# Substitutions in an antibody Fv against a DUF427 protein

The target was a DUF427 domain-containing protein from Devosia.

Target sequence: MQPHSKTSDFTIAPVEGRVHIVVDDAQIIDSRRALRLERPGAPARIYVPMEDIRSDLLLATDERRQTELGEVHLYTVRTATATVENAAEYVSEPAPGVETLRDHVHFLDDKARCEISPV

Starting Fv, numbered sequentially along each chain: VH: EVQLVESGAEVKKPGASVKVSCKASGYTFDEHNIHWVRQAPGQRLEWMGWIMHFPELTKYSQKFQDRVTITRDTSASTAYMELSSLRSEDTAIYYCARQVILASRRRPGSYVSVLDYWGQGTLVTVSS VL: QSALTQPASVSGSPGQSITISCTGTSSDVGDFDDVSWFQQHPGKAPKLMLYDVSERPSGVSSRFSGSKSGNTASLTISGLQAEDEADYYCSSYLRGNRFVFGGGTKLTVL

Predicted structure:
Amino acid sequence: MQPHSKTSDFTIAPVEGRVHIVVDDAQIIDSRRALRLERPGAPARIYVPMEDIRSDLLLATDERRQTELGEVHLYTVRTATATVENAAEYVSEPAPGVETLRDHVHFLDDKARCEISPV
Amino acid sequence: EVQLVESGAEVKKPGASVKVSCKASGYTFDEHNIHWVRQAPGQRLEWMGWIMHFPELTKYSQKFQDRVTITRDTSASTAYMELSSLRSEDTAIYYCARQVILASRRRPGSYVSVLDYWGQGTLVTVSS
Amino acid sequence: QSALTQPASVSGSPGQSITISCTGTSSDVGDFDDVSWFQQHPGKAPKLMLYDVSERPSGVSSRFSGSKSGNTASLTISGLQAEDEADYYCSSYLRGNRFVFGGGTKLTVL
């Protein structure tokens, strides 16, 4: 039985170490509770708890999408020097099999840099 | 101008609940977390928890987690703090405060979190 | 939850300078880089005096200054005035949008 999967072969595991998310050279998050989502044939994704993010830097948009991971809401990142529209996907209603992603955020690879520091 | 206006003082008996409101004006309510901090007579400030408005998420101090509920009504730009199972040691002034994020001048590229505006405080007295 | 230690009281005379210390004693405060100071007069809400260790909000007198060395932050008030008599609290941001406060320092102006 695949404890982390729904109809796709997802696996979800804690990231060992600290995860920093950087947008336009600004570090907007430092988390030690990130999750890694993997499946065959796709790059891994990093999800951080929404509560670990400096909330004033994320602005909710009206865009919601149904995805294979469930319903996501898109967020814009606003730093002192940049506004990066639709930069993050917040998992509001996870699909069956990925419930642990509830209230986590994935920053899109073309809009943010994810740095993992080993422990 | 940024203002946080709290509801009036309350007198409660042990075992009751209290719900304090915090009405915000002068800024975009949805963009800033609201924190609740209390202060018993002659005592230190004590952080209780916060609410993020979109999405609606809360975080509570471990001390209060069993008894506190923080909510909001975004259409009224109002946050609420409810404390249940009141005891005499819950007699305190309860403040709401707005969180703002500012770029750090000391550490370029970094940010700091600040409680910049506070409500006037709500005295809750718990007595038999 | 006292990850921050302050002296219970300090005193000074009008015109003097005083310094109030705030020491982080827990790994939860990290590098102690996100420190604020609040002034509280009796019966009033706390007022932000400094943030980011040393930055003054608009409207705060330049007599209030801040510094940090290691895990100790300091608030210095120069040219003491009678209205400076109040309680002073340091606070530190903790990961996950949490805050912790010091125990407070009562400043008496003699």
């Amino acid at each position: 039985m695949q404890p982390h999967s729904k109809t796709s072969d997802f696996t979800i595991a804690p990231v060992e170490g600290r995860v920093h998310i950087v947008v336009d050279d600004a570090q907007i998050i430092d988390s030690r509770r990130a999750l890694r989502l993997e499946r065959p044939g796709a790059p891994a994704r990093i999800y951080v708890p929404m509560e670990d993010i400096r909330s004033d830097l994320l602005l909710a948009t009206d865009e919601r999408r149904q995805t294979e991971l469930g319903e996501v809401h898109l967020y814009t990142v606003r730093t002192a020097t940049a506004t990066v529209e639709n930069a993050a996907e917040y998992v509001s209603e996870p699909a069956p099999g990925v419930e642990t992603l509830r209230d986590h955020v994935h920053f899109l690879d073309d809009k943010a840099r994810c740095e993992i520091s080993p422990v | 101008e940024v203002q946080l206006v709290e509801s009036g003082a309350e007198v409660k008996k042990p075992g009751a609940s209290v719900k304090v409101s915090c009405k915000a004006s002068g800024y975009t309510f949805d963009e800033h977390n609201i924190h609740w901090v209390r202060q018993a007579p002659g005592q230190r400030l004590e952080w209780m928890g916060w609410i993020m408005h979109f999405p609606e998420l809360t975080k509570y101090s471990q001390k209060f987690q069993d008894r506190v509920t923080i909510t909001r009504d975004t259409s009224a730009s109002t946050a609420y703090m409810e404390l249940s199972s009141l005891r005499s040691e819950d007699t305190a002034i309860y403040y709401c405060a707005r969180q703002v994020i500012l770029a750090s001048r000391r550490r370029p590229g970094s940010y700091v979190s600040v409680l910049d505006y506070w409500g006037q405080g709500t005295l809750v007295t718990v007595s038999s | 939850q006292s990850a921050l230690t302050q002296p219970a009281s300090v005193s000074g005379s009008p015109g003097q300078s005083i310094t109030i210390s705030c020491t982080g004693t827990s790994s939860d405060v990290g590098d102690f880089d996100d420190v604020s100071w609040f002034q509280q007069h009796p019966g009033k809400a706390p007022k932000l005096m400094l943030y980011d260790v040393s930055e003054r909000p608009s409207g705060v007198s330049s007599r209030f200054s801040g510094s940090k060395s290691g895990n100790t932050a300091s608030l210095t008030i120069s040219g003491l005035q009678a209205e400076d008599e109040a309680d002073y609290y340091c606070s530190s941001y903790l990961r996950g949008n949490r805050f912790v406060f010091g125990g407070g320092t009562k400043l008496t102006v003699l």

All structures and binding effects described here were computed, not measured.

## 1. Heavy Tyr111 to Ile

The first candidate changed heavy Tyr111 to Ile in CDR-H3 and ranked far worse than the starting design, which remained the current lead. The tyrosine had rested against target Ala26, Arg54, Leu57, Thr79 and Ala80. Its backbone hydrogen-bonded to target Arg54, and its hydroxyl to the backbone of target Ala80. The variant could not be placed reliably on the target, probably because a short, branched side chain could supply neither the ring's reach nor its polar tip.

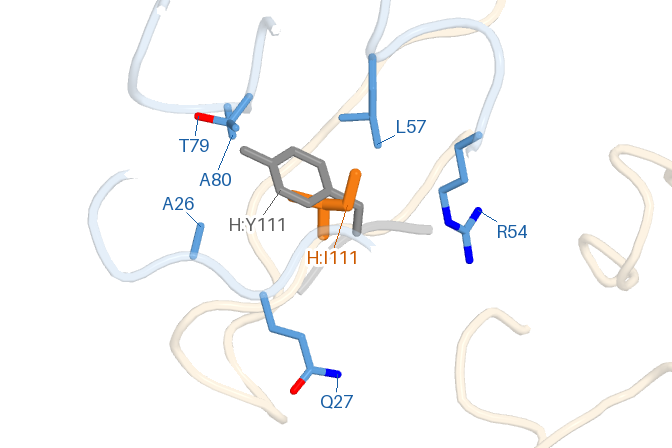
Heavy Tyr111 to Ile, with the old side chain in gray, the new one in orange and target residues, including Arg54, Leu57 and Ala80, in blue. Only one of the repeated predictions is pictured each time, with dashes for its possible hydrogen bonds; the text goes by what most predictions agree on, which may be fewer bonds.

## 2. Heavy Tyr111 to Phe

Changing heavy Tyr111 to Phe put the candidate far behind in the prediction, and tyrosine stayed. Phenylalanine kept the ring and lacked only the hydroxyl, yet it too gave no dependable binding geometry. Both results at this position suggested that the hydroxyl's bond to the backbone of target Ala80 helped anchor the loop.

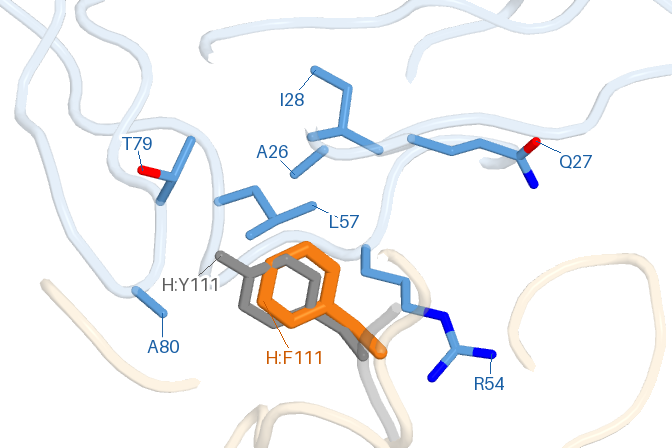
Heavy Tyr111 to Phe, near target Ala26, Arg54, Leu57, Thr79 and Ala80.

## 3. Heavy Asn33 to Leu

The substitution of heavy Asn33 to Leu, in CDR-H1, was favored by the calculation, and this candidate became the current lead. Asparagine had hydrogen-bonded to target Ser55, whereas leucine only grazed target Ser55 and Asp56, so the contacts did not explain the gain. In general, a polar group must shed water to form an interface hydrogen bond, which can leave little net benefit.

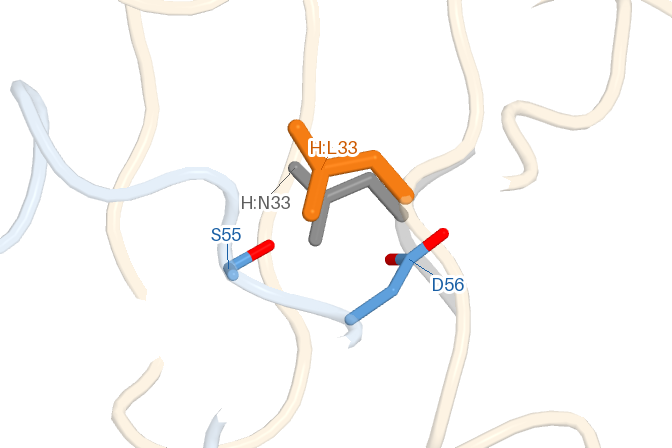
Heavy Asn33 to Leu, beside target Ser55 and Asp56.

## 4. Light Tyr93 to Trp

With light Tyr93 changed to Trp in CDR-L3, predicted affinity was much lower, and the substitution was dropped. Tyrosine had lain against target Arg54, a residue also held by light Asp34 and heavy Ser113. No trustworthy pose emerged with tryptophan. Its larger ring system may have been too bulky for this crowded site.

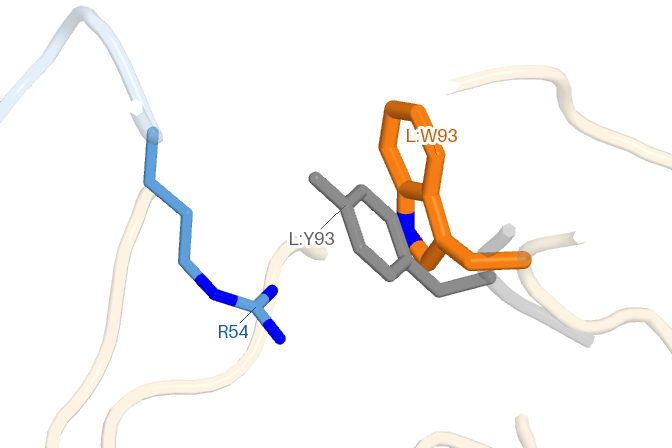
Light Tyr93 to Trp, overlaid on the earlier design's pose beside target Arg54.

## 5. Light Arg95 to Glu

The candidate carrying light Arg95 to Glu, also in CDR-L3, came out ahead in the prediction and took over as the current lead. The arginine had pressed against target Arg32, bringing positive charges together. Glutamate instead formed a salt bridge with that residue and a hydrogen bond to its backbone. It also touched the negatively charged target Asp52, but turning repulsion into attraction apparently outweighed that cost.

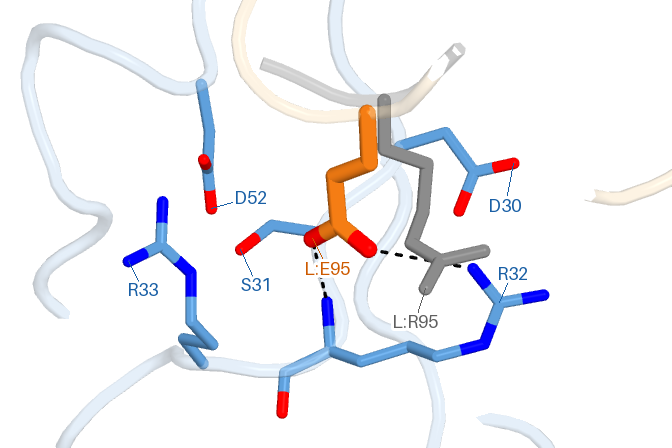
Light Arg95 to Glu, with target Arg32, Arg33 and Asp52.

## 6. Light Gly96 to Ala

Next along the loop, light Gly96 to Ala left predicted affinity about the same, so glycine was retained. Glycine had only brushed target Glu51 and Asp52. Alanine did likewise and added a faint contact with target Arg33, while light Glu95 lost its hydrogen bond to the backbone of target Arg32. The extra methyl group seemed to find nothing substantial to fill.

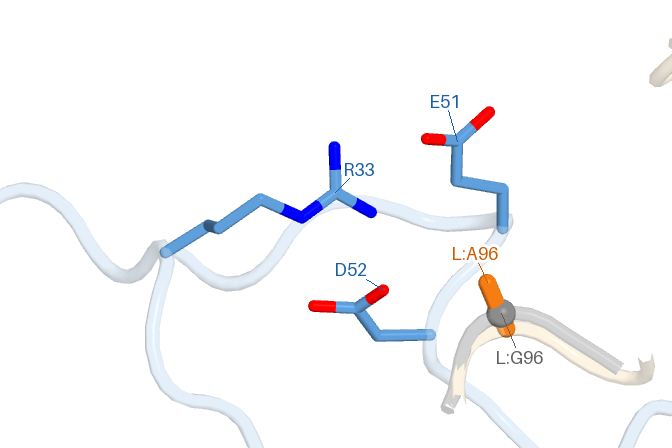
Light Gly96 to Ala, near target Arg33, Glu51 and Asp52.

## 7. Light Glu95 to Lys

Light Glu95 to Lys was strongly disfavored by the calculation, and the current lead kept its glutamate. The salt bridge and hydrogen bond to target Arg32 disappeared, as did the packing against target Asp52, and lysine found no lasting partner. Since arginine and lysine both trailed glutamate, the likely preference here was for a negative charge facing target Arg32 and Arg33.

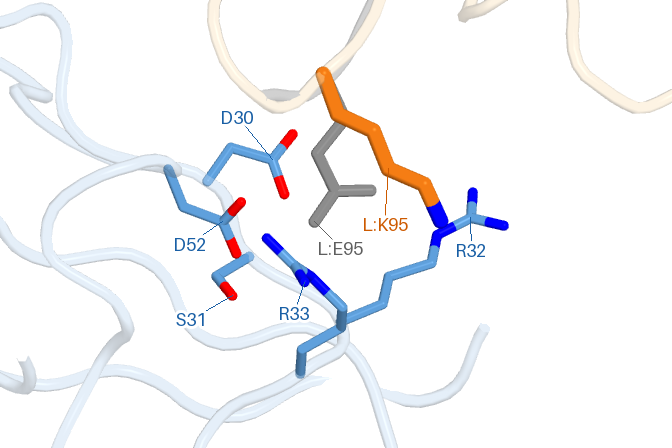
Light Glu95 to Lys, with target Arg32, Arg33 and Asp52.

## 8. Heavy Leu57 to Tyr

In CDR-H2, heavy Leu57 to Tyr ranked worse and was not carried forward. Leucine had sat against target Met50 and Asp103. Tyrosine kept the latter contact but exchanged the methionine for packing and a hydrogen bond with target Glu51. Elsewhere, heavy Lys59 gained contact with target Glu51 and heavy Tyr111 with target Ile28, but light Asp34 lost its salt bridge to target Arg54. The new contacts presumably did not repay the loss of that bridge and of the nonpolar contact with methionine.

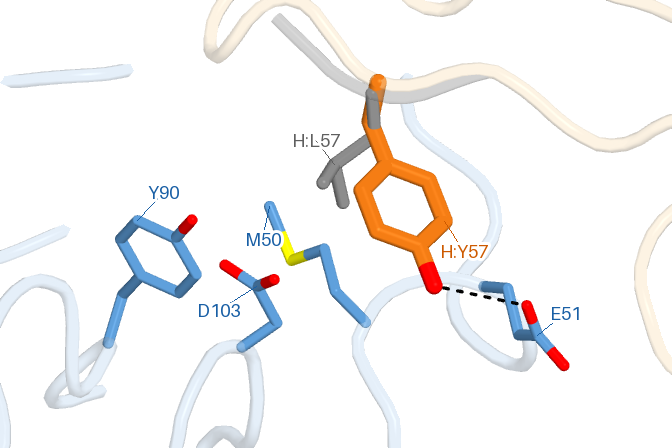
Heavy Leu57 to Tyr, among target Met50, Glu51, Tyr90 and Asp103.

## 9. Heavy Gly109 to Thr

Changing heavy Gly109 to Thr in CDR-H3 gave a candidate about level in the prediction, and the current lead stood. Both residues made a hydrogen bond with target Gln27 that ran from backbone to backbone and so needed no particular side chain. Threonine also leaned on target Asp25, without evident benefit.

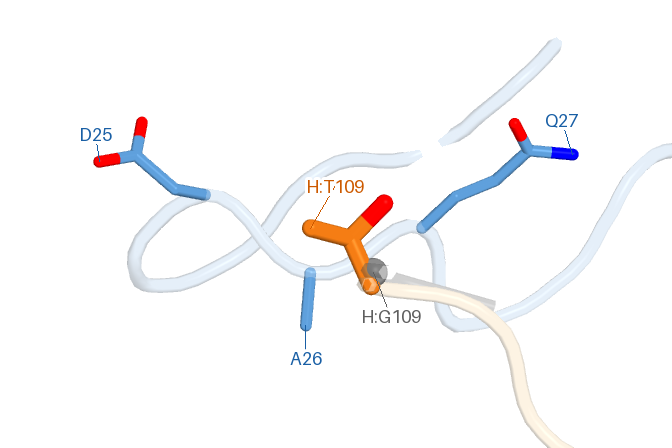
Heavy Gly109 to Thr, alongside target Asp25, Ala26 and Gln27.

## 10. Heavy His32 to Lys

After heavy His32 was changed to Lys in CDR-H1, predicted affinity was higher, making this candidate the current lead. Histidine had touched target Asp56 and hydrogen-bonded to it, whereas lysine formed a salt bridge with it. Histidine is mostly uncharged at neutral pH, so lysine's full positive charge probably made it a better partner for the carboxylate.

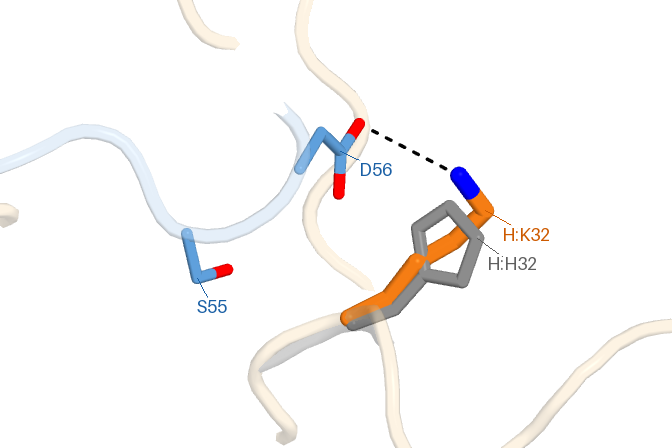
Heavy His32 to Lys, beside target Ser55 and Asp56.

## 11. Light Tyr93 to Thr

Light Tyr93 to Thr ranked about the same as the current lead and was set aside. The ring's contact with target Arg54 was gone and threonine made no consistent replacement, although heavy Tyr111 gained packing against target Ala26. Taken with the tryptophan result, this suggested that the position tolerated losing bulk much more readily than gaining it.

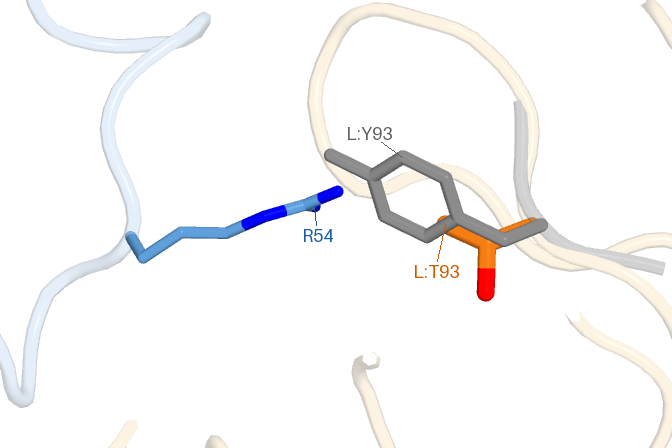
Light Tyr93 to Thr, next to target Arg54.

## 12. Heavy Pro55 to Asn

The substitution of heavy Pro55 to Asn, in CDR-H2, came out far behind in the prediction, so proline remained. It had nestled against target Met50, Tyr75 and Tyr90, while asparagine only skimmed the tyrosines. Heavy His53 and Phe54 picked up contacts nearby, but heavy Glu31 lost its packing against target Leu59, as did heavy Ile101 against target Leu57. Proline likely provided both a nonpolar surface for this patch and a rigid backbone that held the loop in shape.

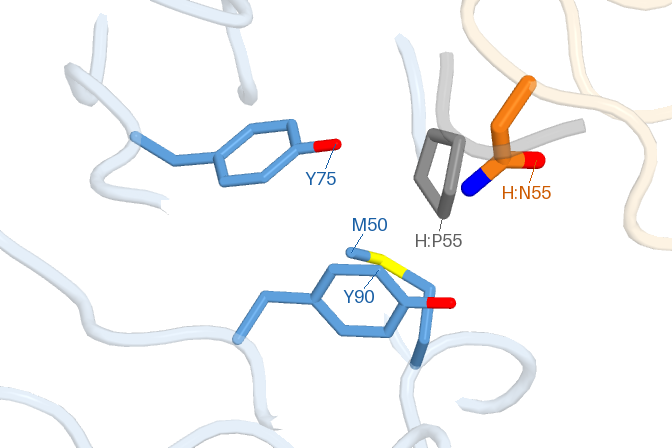
Heavy Pro55 to Asn, with target Met50, Tyr75 and Tyr90.

## 13. Heavy Ile101 to Val and light Tyr93 to Phe

This candidate combined heavy Ile101 to Val in CDR-H3 with light Tyr93 to Phe in CDR-L3. It ranked better, and both substitutions entered the current lead. Like isoleucine, valine contacted target Arg54, Asp56 and Leu57 and hydrogen-bonded to the aspartate through its backbone. Phenylalanine preserved the ring contact with target Arg54. What was new was a hydrogen bond from the backbone of light Gly96 to target Asp52. Slightly smaller side chains may have let the loops settle more comfortably, but neither substitution was tested alone, so neither could be credited.

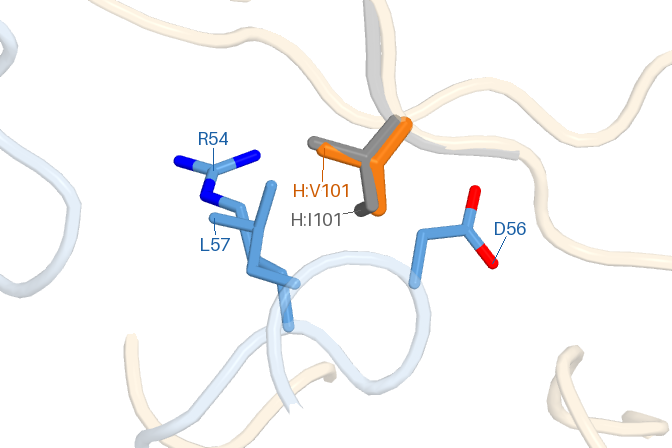
Heavy Ile101 to Val, with target Arg54, Asp56 and Leu57.

## 14. Heavy Phe54 to Tyr

Heavy Phe54 to Tyr, in CDR-H2, was neither clearly favored nor disfavored by the calculation, and phenylalanine stayed. Its backbone had hydrogen-bonded to target Tyr75, whereas tyrosine made only glancing contact with target Met50, Ala60 and Tyr75. Neither the lost bond nor the added hydroxyl appeared to matter much.

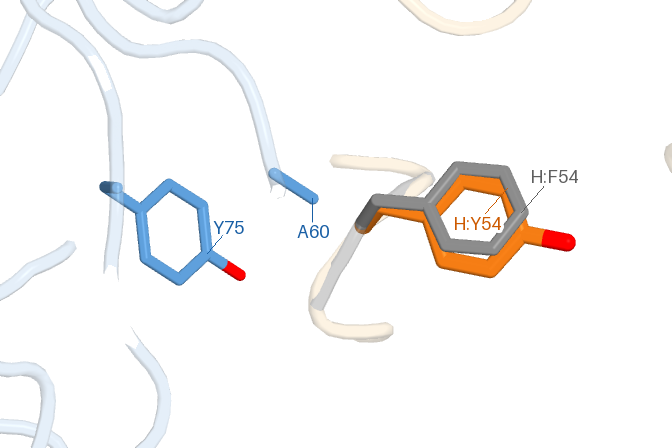
Heavy Phe54 to Tyr, near target Ala60 and Tyr75.

## 15. Heavy Met52 to Gln

Changing heavy Met52 to Gln in the same loop lowered predicted affinity, and the current lead was kept. Methionine had packed against target Met50, but glutamine scarcely reached that residue or target Ser55. The backbone hydrogen bonds from heavy Glu31 to target Ser55 and from light Gly96 to target Asp52 were lost, along with the packing of heavy Leu33 against target Ser55. Although similar in length, the polar amide was probably a poorer match for this nonpolar spot.

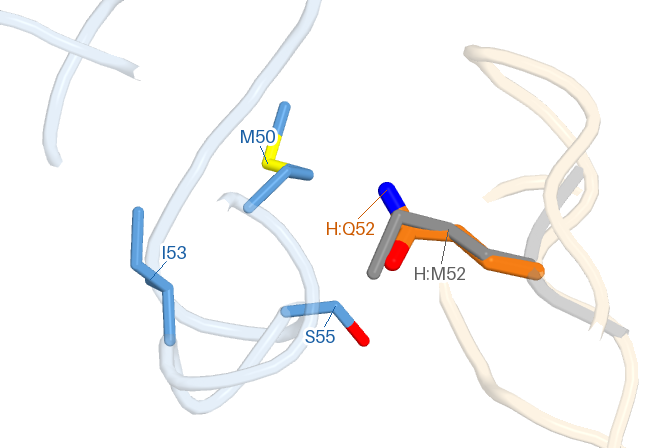
Heavy Met52 to Gln, among target Met50, Ile53 and Ser55.

## 16. Light Gly30 to Glu

In CDR-L1, light Gly30 to Glu came out roughly even in the prediction and was not adopted. Glycine had made no persistent contact, and glutamate merely brushed target Arg32 without forming a salt bridge. An opposite charge at the rim of the interface seemed to add little unless it was placed to pair closely.

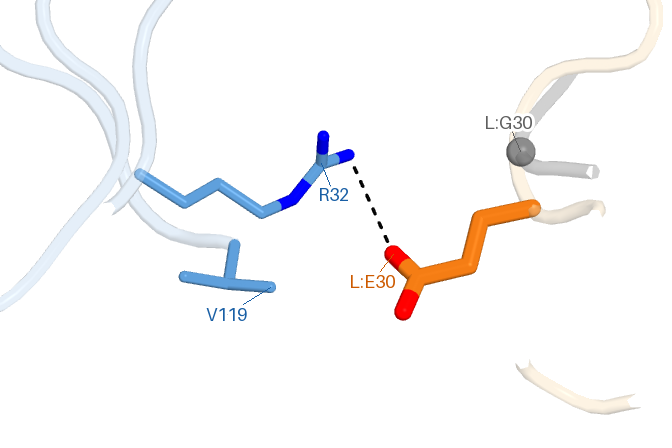
Light Gly30 to Glu, with target Arg32 and Val119.

## 17. Heavy Lys59 to Gly

The candidate with heavy Lys59 to Gly, in CDR-H2, was disfavored by the calculation, so lysine was retained. Despite lying near the positive target Arg33, lysine had packed against target Glu51 and formed a salt bridge with it. Glycine offered no stable contact. Heavy Phe54 gained packing against target Ala60, but heavy Glu31 and Leu33 lost contacts with target Ser55, and light Asn97 lost its hydrogen bond to the backbone of target Ile53. The bridge may therefore have steadied the wider interface.

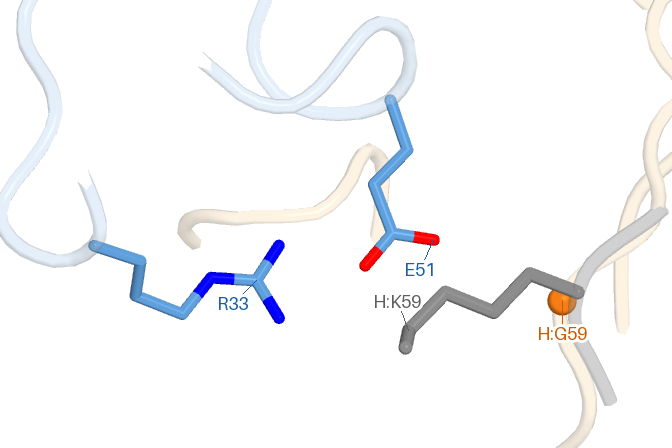
Heavy Lys59 to Gly, near target Arg33 and Glu51.

## The final design and what the target wanted

The best design overall was candidate 13: VH: EVQLVESGAEVKKPGASVKVSCKASGYTFDEKLIHWVRQAPGQRLEWMGWIMHFPELTKYSQKFQDRVTITRDTSASTAYMELSSLRSEDTAIYYCARQVVLASRRRPGSYVSVLDYWGQGTLVTVSS VL: QSALTQPASVSGSPGQSITISCTGTSSDVGDFDDVSWFQQHPGKAPKLMLYDVSERPSGVSSRFSGSKSGNTASLTISGLQAEDEADYYCSSFLEGNRFVFGGGTKLTVL

It carried heavy His32 to Lys, Asn33 to Leu and Ile101 to Val, together with light Tyr93 to Phe and Arg95 to Glu. It ranked far better than the starting design, and its interface was predicted with confidence. In this model, heavy Leu33 packed against target Ser55. Light Glu95 formed its salt bridge with target Arg33 while still hydrogen-bonding to the backbone of target Arg32.

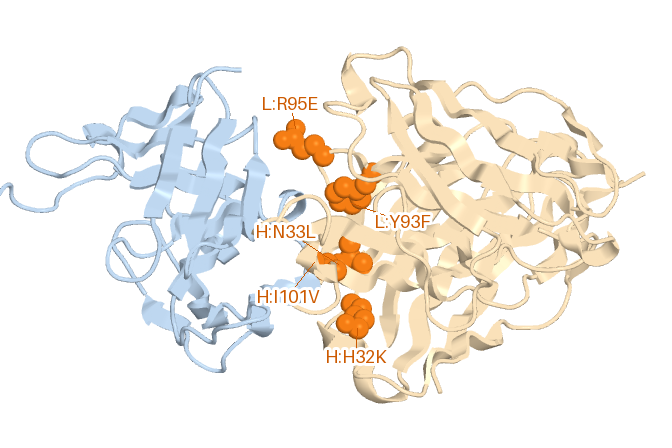
The whole final complex, with the target in pale blue, the binder in pale orange and the side chains that differ from the start as orange spheres.

The predictions favored closely paired opposite charges: glutamate at light 95 facing target Arg32 and Arg33, lysine at heavy 32 for target Asp56, and lysine at heavy 59 for target Glu51. Over the patch formed by target Met50, Tyr75 and Tyr90, they favored the nonpolar heavy Met52, Pro55 and Leu57. Leucine was also preferred to asparagine at heavy 33.

Around target Arg54, they favored keeping heavy Tyr111, with its hydroxyl reaching the backbone of target Ala80. Valine at heavy 101 and phenylalanine at light 93 were favored as a pair. Light Asp34 and heavy Ser113 also held that arginine, though neither was varied.

The changes to avoid, according to the predictions, were removing the hydroxyl at heavy 111, enlarging light 93 to tryptophan, placing a positive charge at light 95, removing the side chain at heavy 59, and putting more polar residues at heavy 52, 55 or 57. Substitutions that added only peripheral contacts, at heavy 54 and 109 or light 30 and 96, left predicted affinity essentially unchanged.